Q: What surface of the target does the binder cover?

A: The target is a DUF1667 domain-containing protein from Clostridia. The binder, an 84-residue minibinder, pairs one of its strands with an exposed target strand and spreads over the neighbouring helices and loops. All structures and binding outcomes here come from a prediction model, not from measurement.

Q: Here are the sequences.

Target: MNTICINCPMGCPLEITEEDGKIVVRGYTCKRGLEYGVSEYTAPVRTVTTLVRTSDGRVVPVKTSVPVPKNRMFDVLERMRGIVVPADCEIGYIAEHDTLGLGADIVVTGRPAPVQ

Starting binder: RKFLEKKSAEEAKKLIKKLMKKILSYEPFYFPPASIYVDKERGIVGLLAISKKSGEKIDIFFDLDFSPEAVDLLLDSQIKEIFQ

Co-folded model of the target and the binder:
């Protein structure tokens, strides 16, 4: 597995391999590069955020309340894209509880805005 | 009409540049290489932003037919919550 360290402007290229049952990260120049490489290899998770429509044709931002597995992020996105929220919802409104059974809610994080 | 197939590559590049500039203006975070992708079948753009403070990985998605103003609202709400 190859990735880039995200903890410095240099963006060190990382090589991640499994050797003798241990995760080996090469190419890092700092401890955070090592930690990032191990995290990406073992448990990739993502917070997913997008805009959904309100009942009056505006948009609001939503996000997952907790990170979801990376291999499920497009499933979550497709669920979000099918949601329409009340135009008068407040920040914190739970648009969907426990989306796809992943233990994450879809939560409104901002106020509606005219988008077009 | 939901998906605007006529949105040009130039318009998509402009939106991506605005997103990246706005995120960088708020917090110390950055975009790994290949952080931007386009899913033509879904009609979306994805941008991966990563917090230097927490390591949280956030995939920011928007439809190709949303205006830059709508995308700007998405960033503002998520940057204040996620990257603070």

Taking the starting binder as the working design, is predicted binding enhanced by editing its Tyr30 to Glu?

A: No, it is essentially unaltered. Tyr30, in a binder loop, rests against the target's Asn7 and hydrogen-bonds to the backbone of Asn7 and Cys8. Glu only grazes that stretch, so these contacts seem dispensable. The working design keeps Tyr.

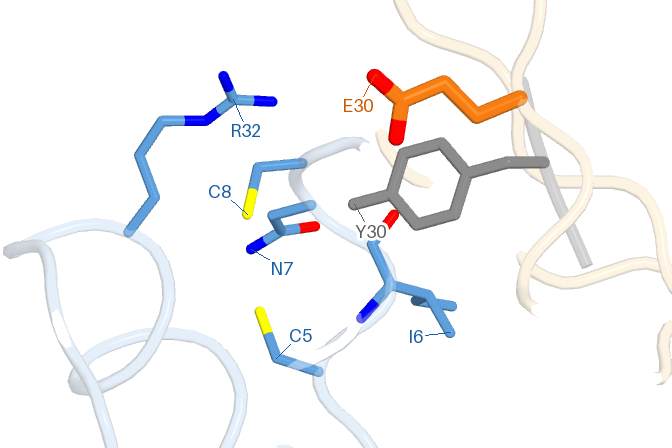
Tyr30 to Glu near the target's Ile6, Asn7 and Cys8, with the old side chain gray, the new one orange and target residues blue. In every panel, a dashed line is a polar contact in that particular model; only those that persist from model to model count as bonds in the text.

Q: Is binding gained or reduced with Ile44 to Val?

A: Neither; the prediction is unchanged. Ile44, on the binder's second strand, lies against Leu77 and Arg81 of a target helix. The shorter Val reaches only Leu77, and the binder's Phe66 loses touch with the target's Val59. Retaining the hydrophobic contact with Leu77 may be enough. Ile stays.

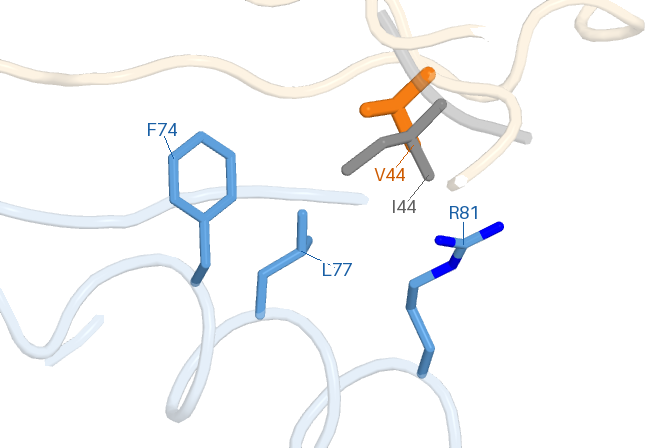
Ile44 to Val beside the target's Phe74, Leu77 and Arg81.

Q: Is the Lys2 to Arg variant worth synthesizing for tighter binding?

A: Probably not; modelled binding looks unchanged. The edit exchanges one positive side chain for another in the binder's first helix, and neither makes lasting contact with the target. It is not kept.

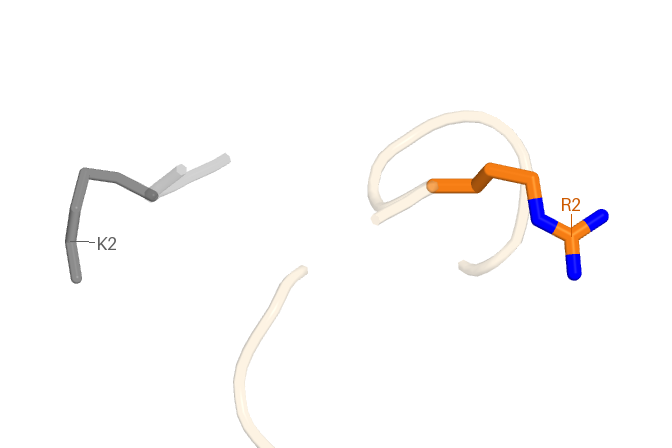
Lys2 to Arg, with the old binder overlaid on the new pose and no target residue close enough to draw.

Q: Is Leu74 to Lys harmful or helpful?

A: Neither, by the prediction. Leu74, in the binder's second helix, sits on the target's Thr49, Thr50, Leu51 and Pro61. Lys lies against Leu51 and Val59 and hydrogen-bonds to the backbone of Arg111, as suits a greasy stem with a polar tip. The binder shifts, making new contacts such as its Phe62 with Leu51, but losing the salt bridge from its Arg42 to the target's Glu78. Gains and losses may cancel, and Leu remains.

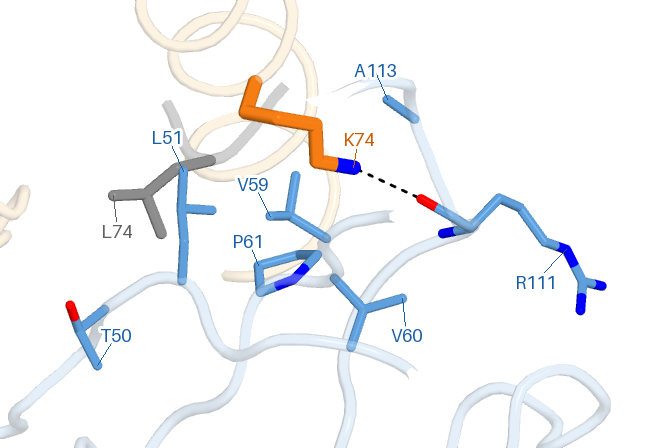
Leu74 to Lys among the target's Leu51, Val59, Pro61 and Arg111.

Q: Does Arg42 to Glu enhance binding?

A: No, predicted binding is about the same. From a binder loop, Arg42 leans on the target's Phe74 and forms that salt bridge with Glu78. Glu gives up both, keeping only the backbone hydrogen bond to the target's Arg81. Since even reversing the charge is tolerated, the bridge seems to add little. The edit is set aside.

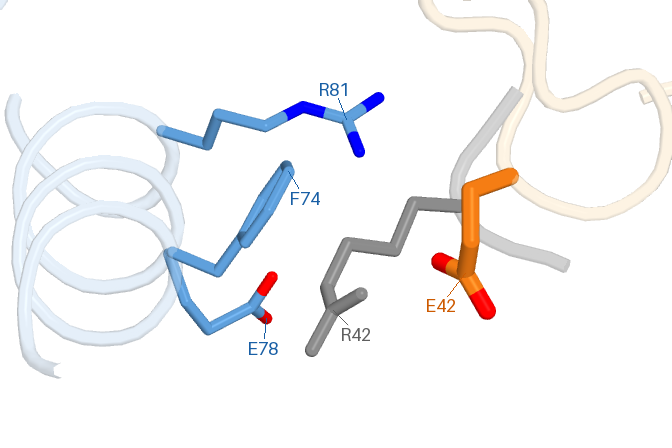
Arg42 to Glu facing the target's Phe74, Glu78 and Arg81.

Q: Is binding gained or reduced with Glu81 to Asp?

A: Neither, as computed. Glu81, in the binder's second helix, just brushes the target's Thr109, whereas Asp settles against the target's Lys63 and forms a salt bridge. Water competes for exposed charges, which may be why the new pair brings no advantage. Glu stays.

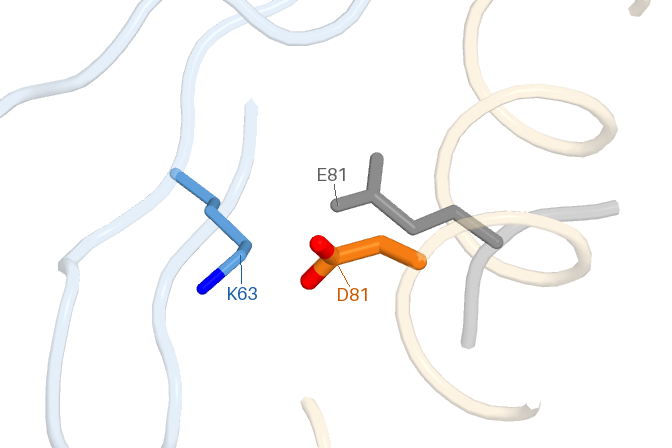
Glu81 to Asp near the target's Lys63, with the old binder overlaid on the new pose.

Q: Would the Tyr30 to Leu variant be worth making?

A: Probably not; expected binding is unchanged. Leu nestles against the target's Asn7 and Cys8 but has no hydroxyl to reproduce Tyr's hydrogen bonds. As with Glu, losing them seems to cost little. Tyr is retained.

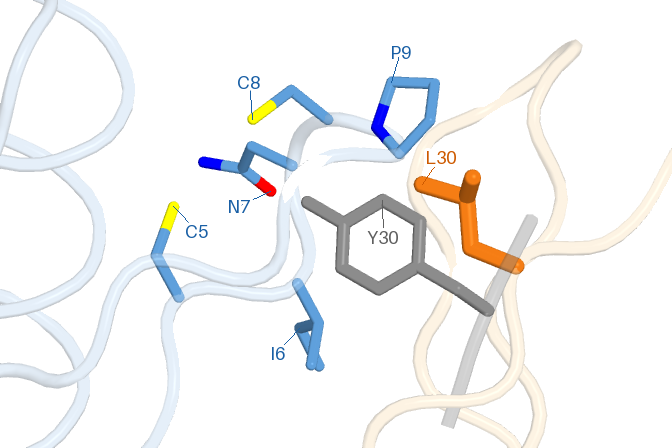
Tyr30 to Leu beside the target's Ile6, Asn7, Cys8 and Pro9.

Q: Is Ile58 to Ser harmful or helpful?

A: Harmful, the prediction suggests. Ile58 belongs to the binder's third strand, the one paired with the target, and covers the target's Thr47. Ser hardly reaches it. The binder's Ile60 also loses the target's Thr49, although its Phe61 picks up Met73. A branched, nonpolar side chain favors strand structure and can pack on threonine's methyl group, so Ser probably weakens the pairing. Ile stays.

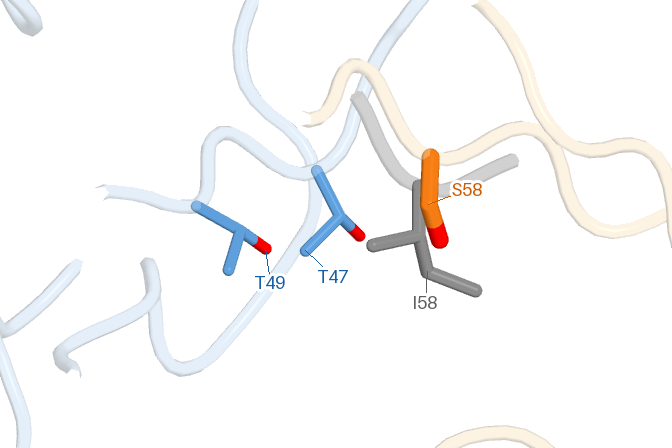
Ile58 to Ser opposite the target's Thr47 and Thr49.

Q: Is binding enhanced by the Phe61 to His variant?

A: No, it is predicted to be diminished. Phe61, on the same strand, fits against the target's Val48, Phe74 and Leu77. His preserves the backbone hydrogen bonds with Thr49 and Thr50, but of that hydrophobic patch it holds only Leu77. The smaller, more polar ring likely suits the patch poorly, and a new contact between the binder's Glu56 and the target's Thr47 does not compensate. Phe remains.

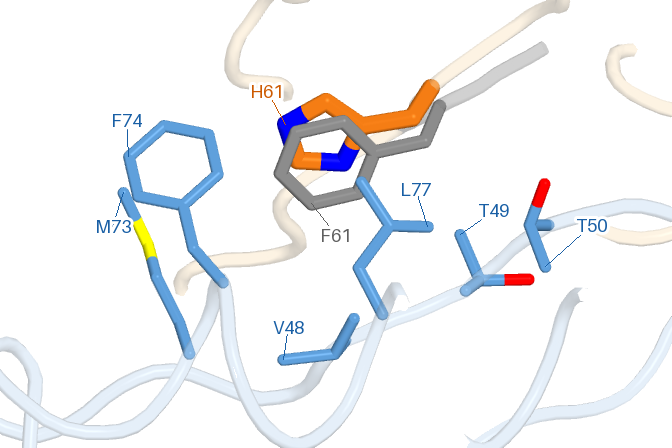
Phe61 to His among the target's Val48, Thr49, Phe74 and Leu77.

Q: Is binding gained or reduced with Phe66 to Tyr?

A: Neither; it is modelled as unchanged. Phe66, in the loop after the binder's third strand, touches the target's Leu51 and Val59. Tyr retains Leu51 and loses Val59, and its hydroxyl finds no steady partner on the target. The edit is not adopted.

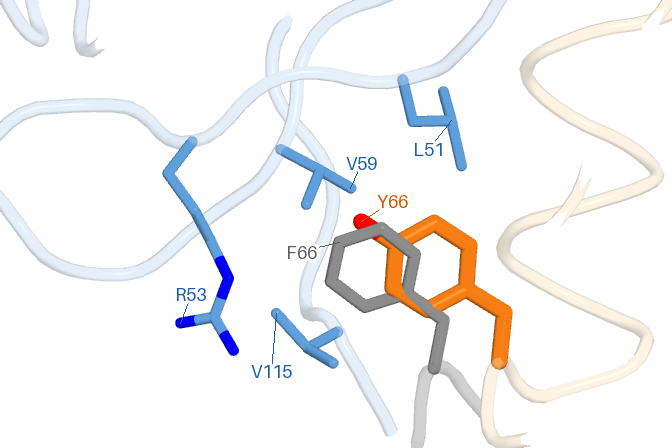
Phe66 to Tyr near the target's Leu51, Arg53, Val59 and Val115.

Q: If the goal is tighter binding, is the Lys18 to Arg variant worth synthesizing?

A: Yes, likely so, as predicted binding improves. Neither residue, in the binder's first helix, stays in contact with the target, so local contacts do not explain this. Elsewhere the binder's Glu56 gains packing with the target's Thr47, Phe61 with Met73, and Leu73 with Leu51, while its Phe66 leaves Val59 and its Leu74 leaves Pro61. Any benefit is presumably indirect. Arg18 joins the working design.

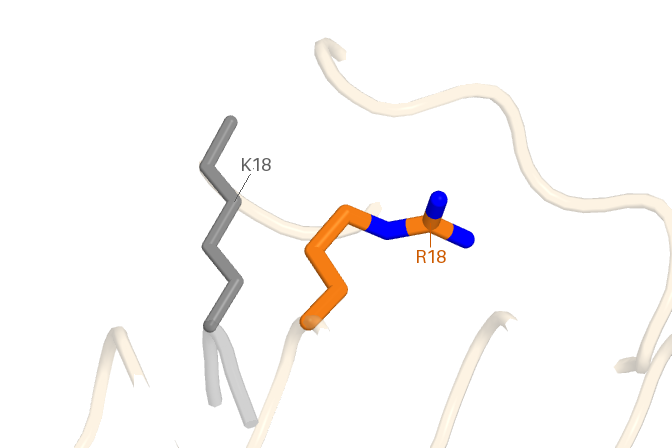
Lys18 to Arg, with no target residue near enough to draw.

Q: Is Phe66 to Trp harmful or helpful?

A: Helpful, going by the prediction. Both rings lie on the target's Leu51. With Trp, the binder's neighbouring Ser67 gains hydrogen bonds to the backbone of Gln116, and its Glu69 meets Val115. The larger ring may seat this loop better against the target's C-terminal tail, something Tyr's added hydroxyl apparently did not achieve in the earlier design. Trp66 is carried forward alongside Arg18.

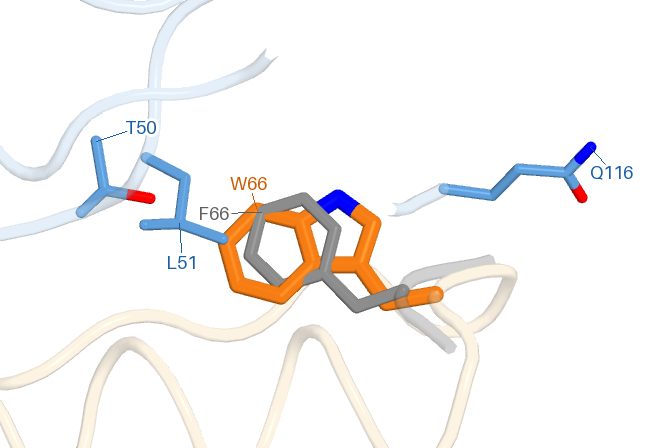
Phe66 to Trp beside the target's Thr50, Leu51 and Gln116.

Q: Does Ser35 to Ala enhance binding?

A: No, the computed binding is essentially unaltered. Neither side chain at this binder loop position engages the target steadily, so removing the hydroxyl sacrifices no lasting interface contact. Ser stays.

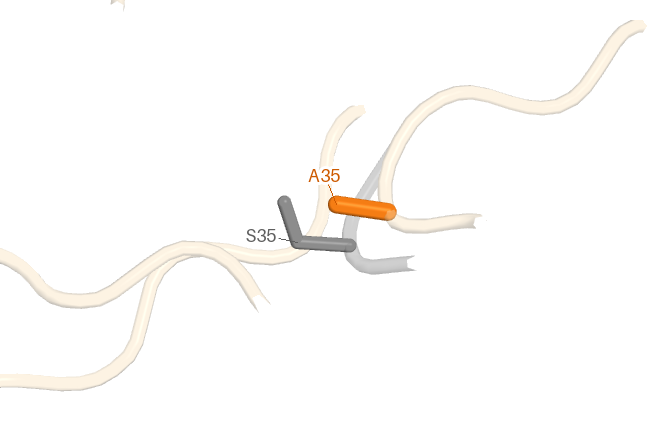
Ser35 to Ala, with no target residue within drawing range.

Q: On this working design, is binding gained or reduced with Ile44 to Val?

A: Neither; again the prediction is unchanged. Ile44 now touches the target's Phe74 and Leu77, and Val keeps just Leu77. In both settings, Ile's extra methyl group seems to matter little. The edit is not kept.

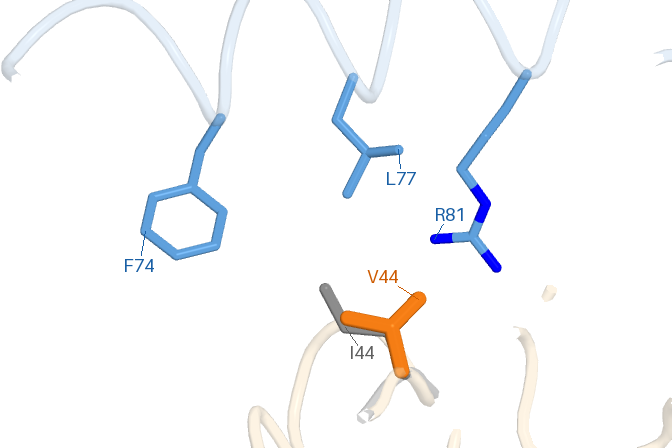
Ile44 to Val against the target's Phe74, Leu77 and Arg81.

Q: Is the Tyr30 to His variant worth making?

A: Probably not; predicted binding holds level. Tyr30 now lies along the target's Ile6, Asn7, Cys8 and Pro9, hydrogen-bonding to the Cys8 backbone, while His makes no persistent contact. With Glu and Leu also tolerated, this loop appears to contribute little, however snug it looks. Tyr remains.

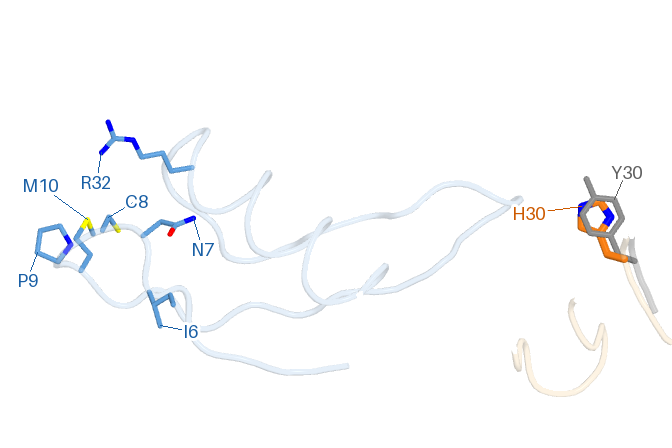
Tyr30 to His near the target's Ile6, Asn7, Cys8 and Pro9.

Q: Is Glu56 to Pro harmful or helpful?

A: Harmful, as modelled. Glu56, at the start of the binder's third strand, touches and hydrogen-bonds to the target's Thr47. Pro loses this, and the binder moves. Its Lys57 no longer pairs with the Thr47 backbone or leans on the target's Tyr36 and Arg46. The binder's Tyr37 and Asp39 find new contacts, evidently not enough. Proline has a constrained backbone and no amide hydrogen, so it probably distorts this end of the strand. Glu stays.

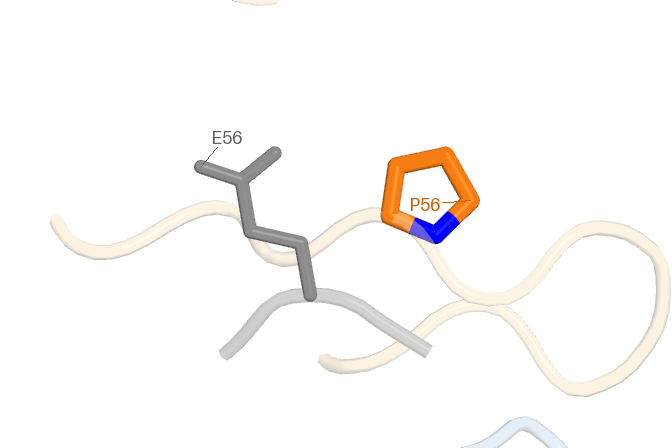
Glu56 to Pro, with the old binder overlaid on the new pose and no target residue close enough to draw.

Q: Is binding enhanced by Asp59 to Asn?

A: No, it is expected to be essentially unaltered. Asp59, in the middle of the paired strand, forms a salt bridge with the target's Arg46. Asn substitutes a hydrogen bond, while still touching Arg46 and Met73 and pairing with the backbone of Thr47 and Thr49. The charge itself seems unnecessary. Asp is retained.

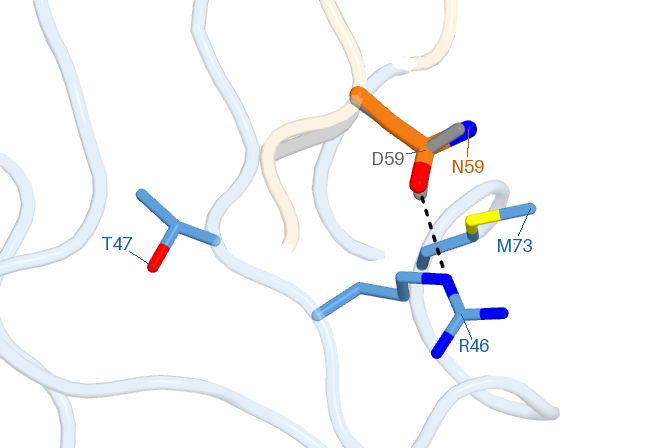
Asp59 to Asn beside the target's Arg46, Thr47 and Met73.

Q: Is binding gained or reduced with Pro28 to Lys?

A: Gained, in the prediction. Neither residue in this binder loop holds a contact with the target. The changes are in the binder's second helix: Gln78 gains packing with the target's Pro61 and a hydrogen bond to Thr109, and Ile82 meets Lys63. Meanwhile the binder's Glu69, Leu73 and Ser77 lose Val115, Leu51 and Pro61, respectively. Removing proline might let the fold settle differently, but the contacts do not establish a cause. Lys28 enters the working design.

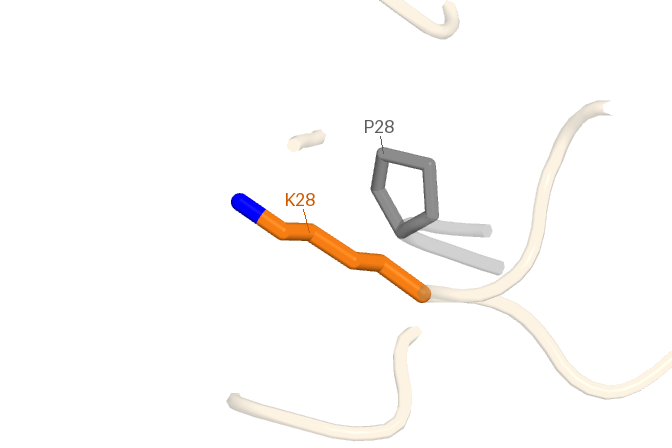
Pro28 to Lys, with the old binder overlaid on the new pose and no target residue near enough to draw.

Q: Which design is best overall?

A: The one combining Lys18 to Arg, Phe66 to Trp and Pro28 to Lys. It is predicted to bind far better than the starting binder, with a confidently modelled interface.

Final binder: RKFLEKKSAEEAKKLIKRLMKKILSYEKFYFPPASIYVDKERGIVGLLAISKKSGEKIDIFFDLDWSPEAVDLLLDSQIKEIFQ

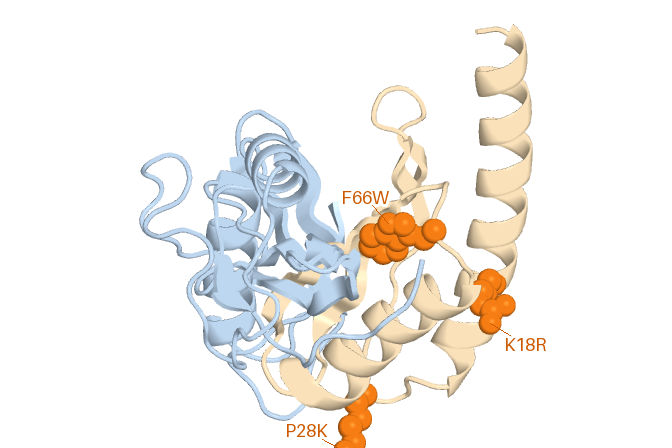
The whole final complex, with the target pale blue, the binder pale orange and the side chains that differ from the start as orange spheres.

Q: What does this target want from a binder?

A: The predictions favor an intact strand, binder residues 56 to 61, paired with the target's backbone at Thr47 and Thr49. Along it they favor a branched hydrophobic side chain at 58 to cover Thr47, and a nonpolar ring at 61 against Val48, Met73, Phe74 and Leu77. Just beyond, they prefer Trp at 66, on the target's Leu51. The binder's second helix completes the modelled interface, with Leu74 on Leu51, Gln78 bonded to Thr109, and Ile82 and Phe83 against Lys63. Arg18 and Lys28 are favored too, though their effects appear indirect.

Binder positions 30, 44 and 74 tolerate the substitutions tried, and the salt bridges from 42, 59 or 81 make little predicted difference. What the predictions disfavor is disturbing the paired strand, whether with Pro at 56, a small polar residue like Ser at 58, or a polar ring like His at 61.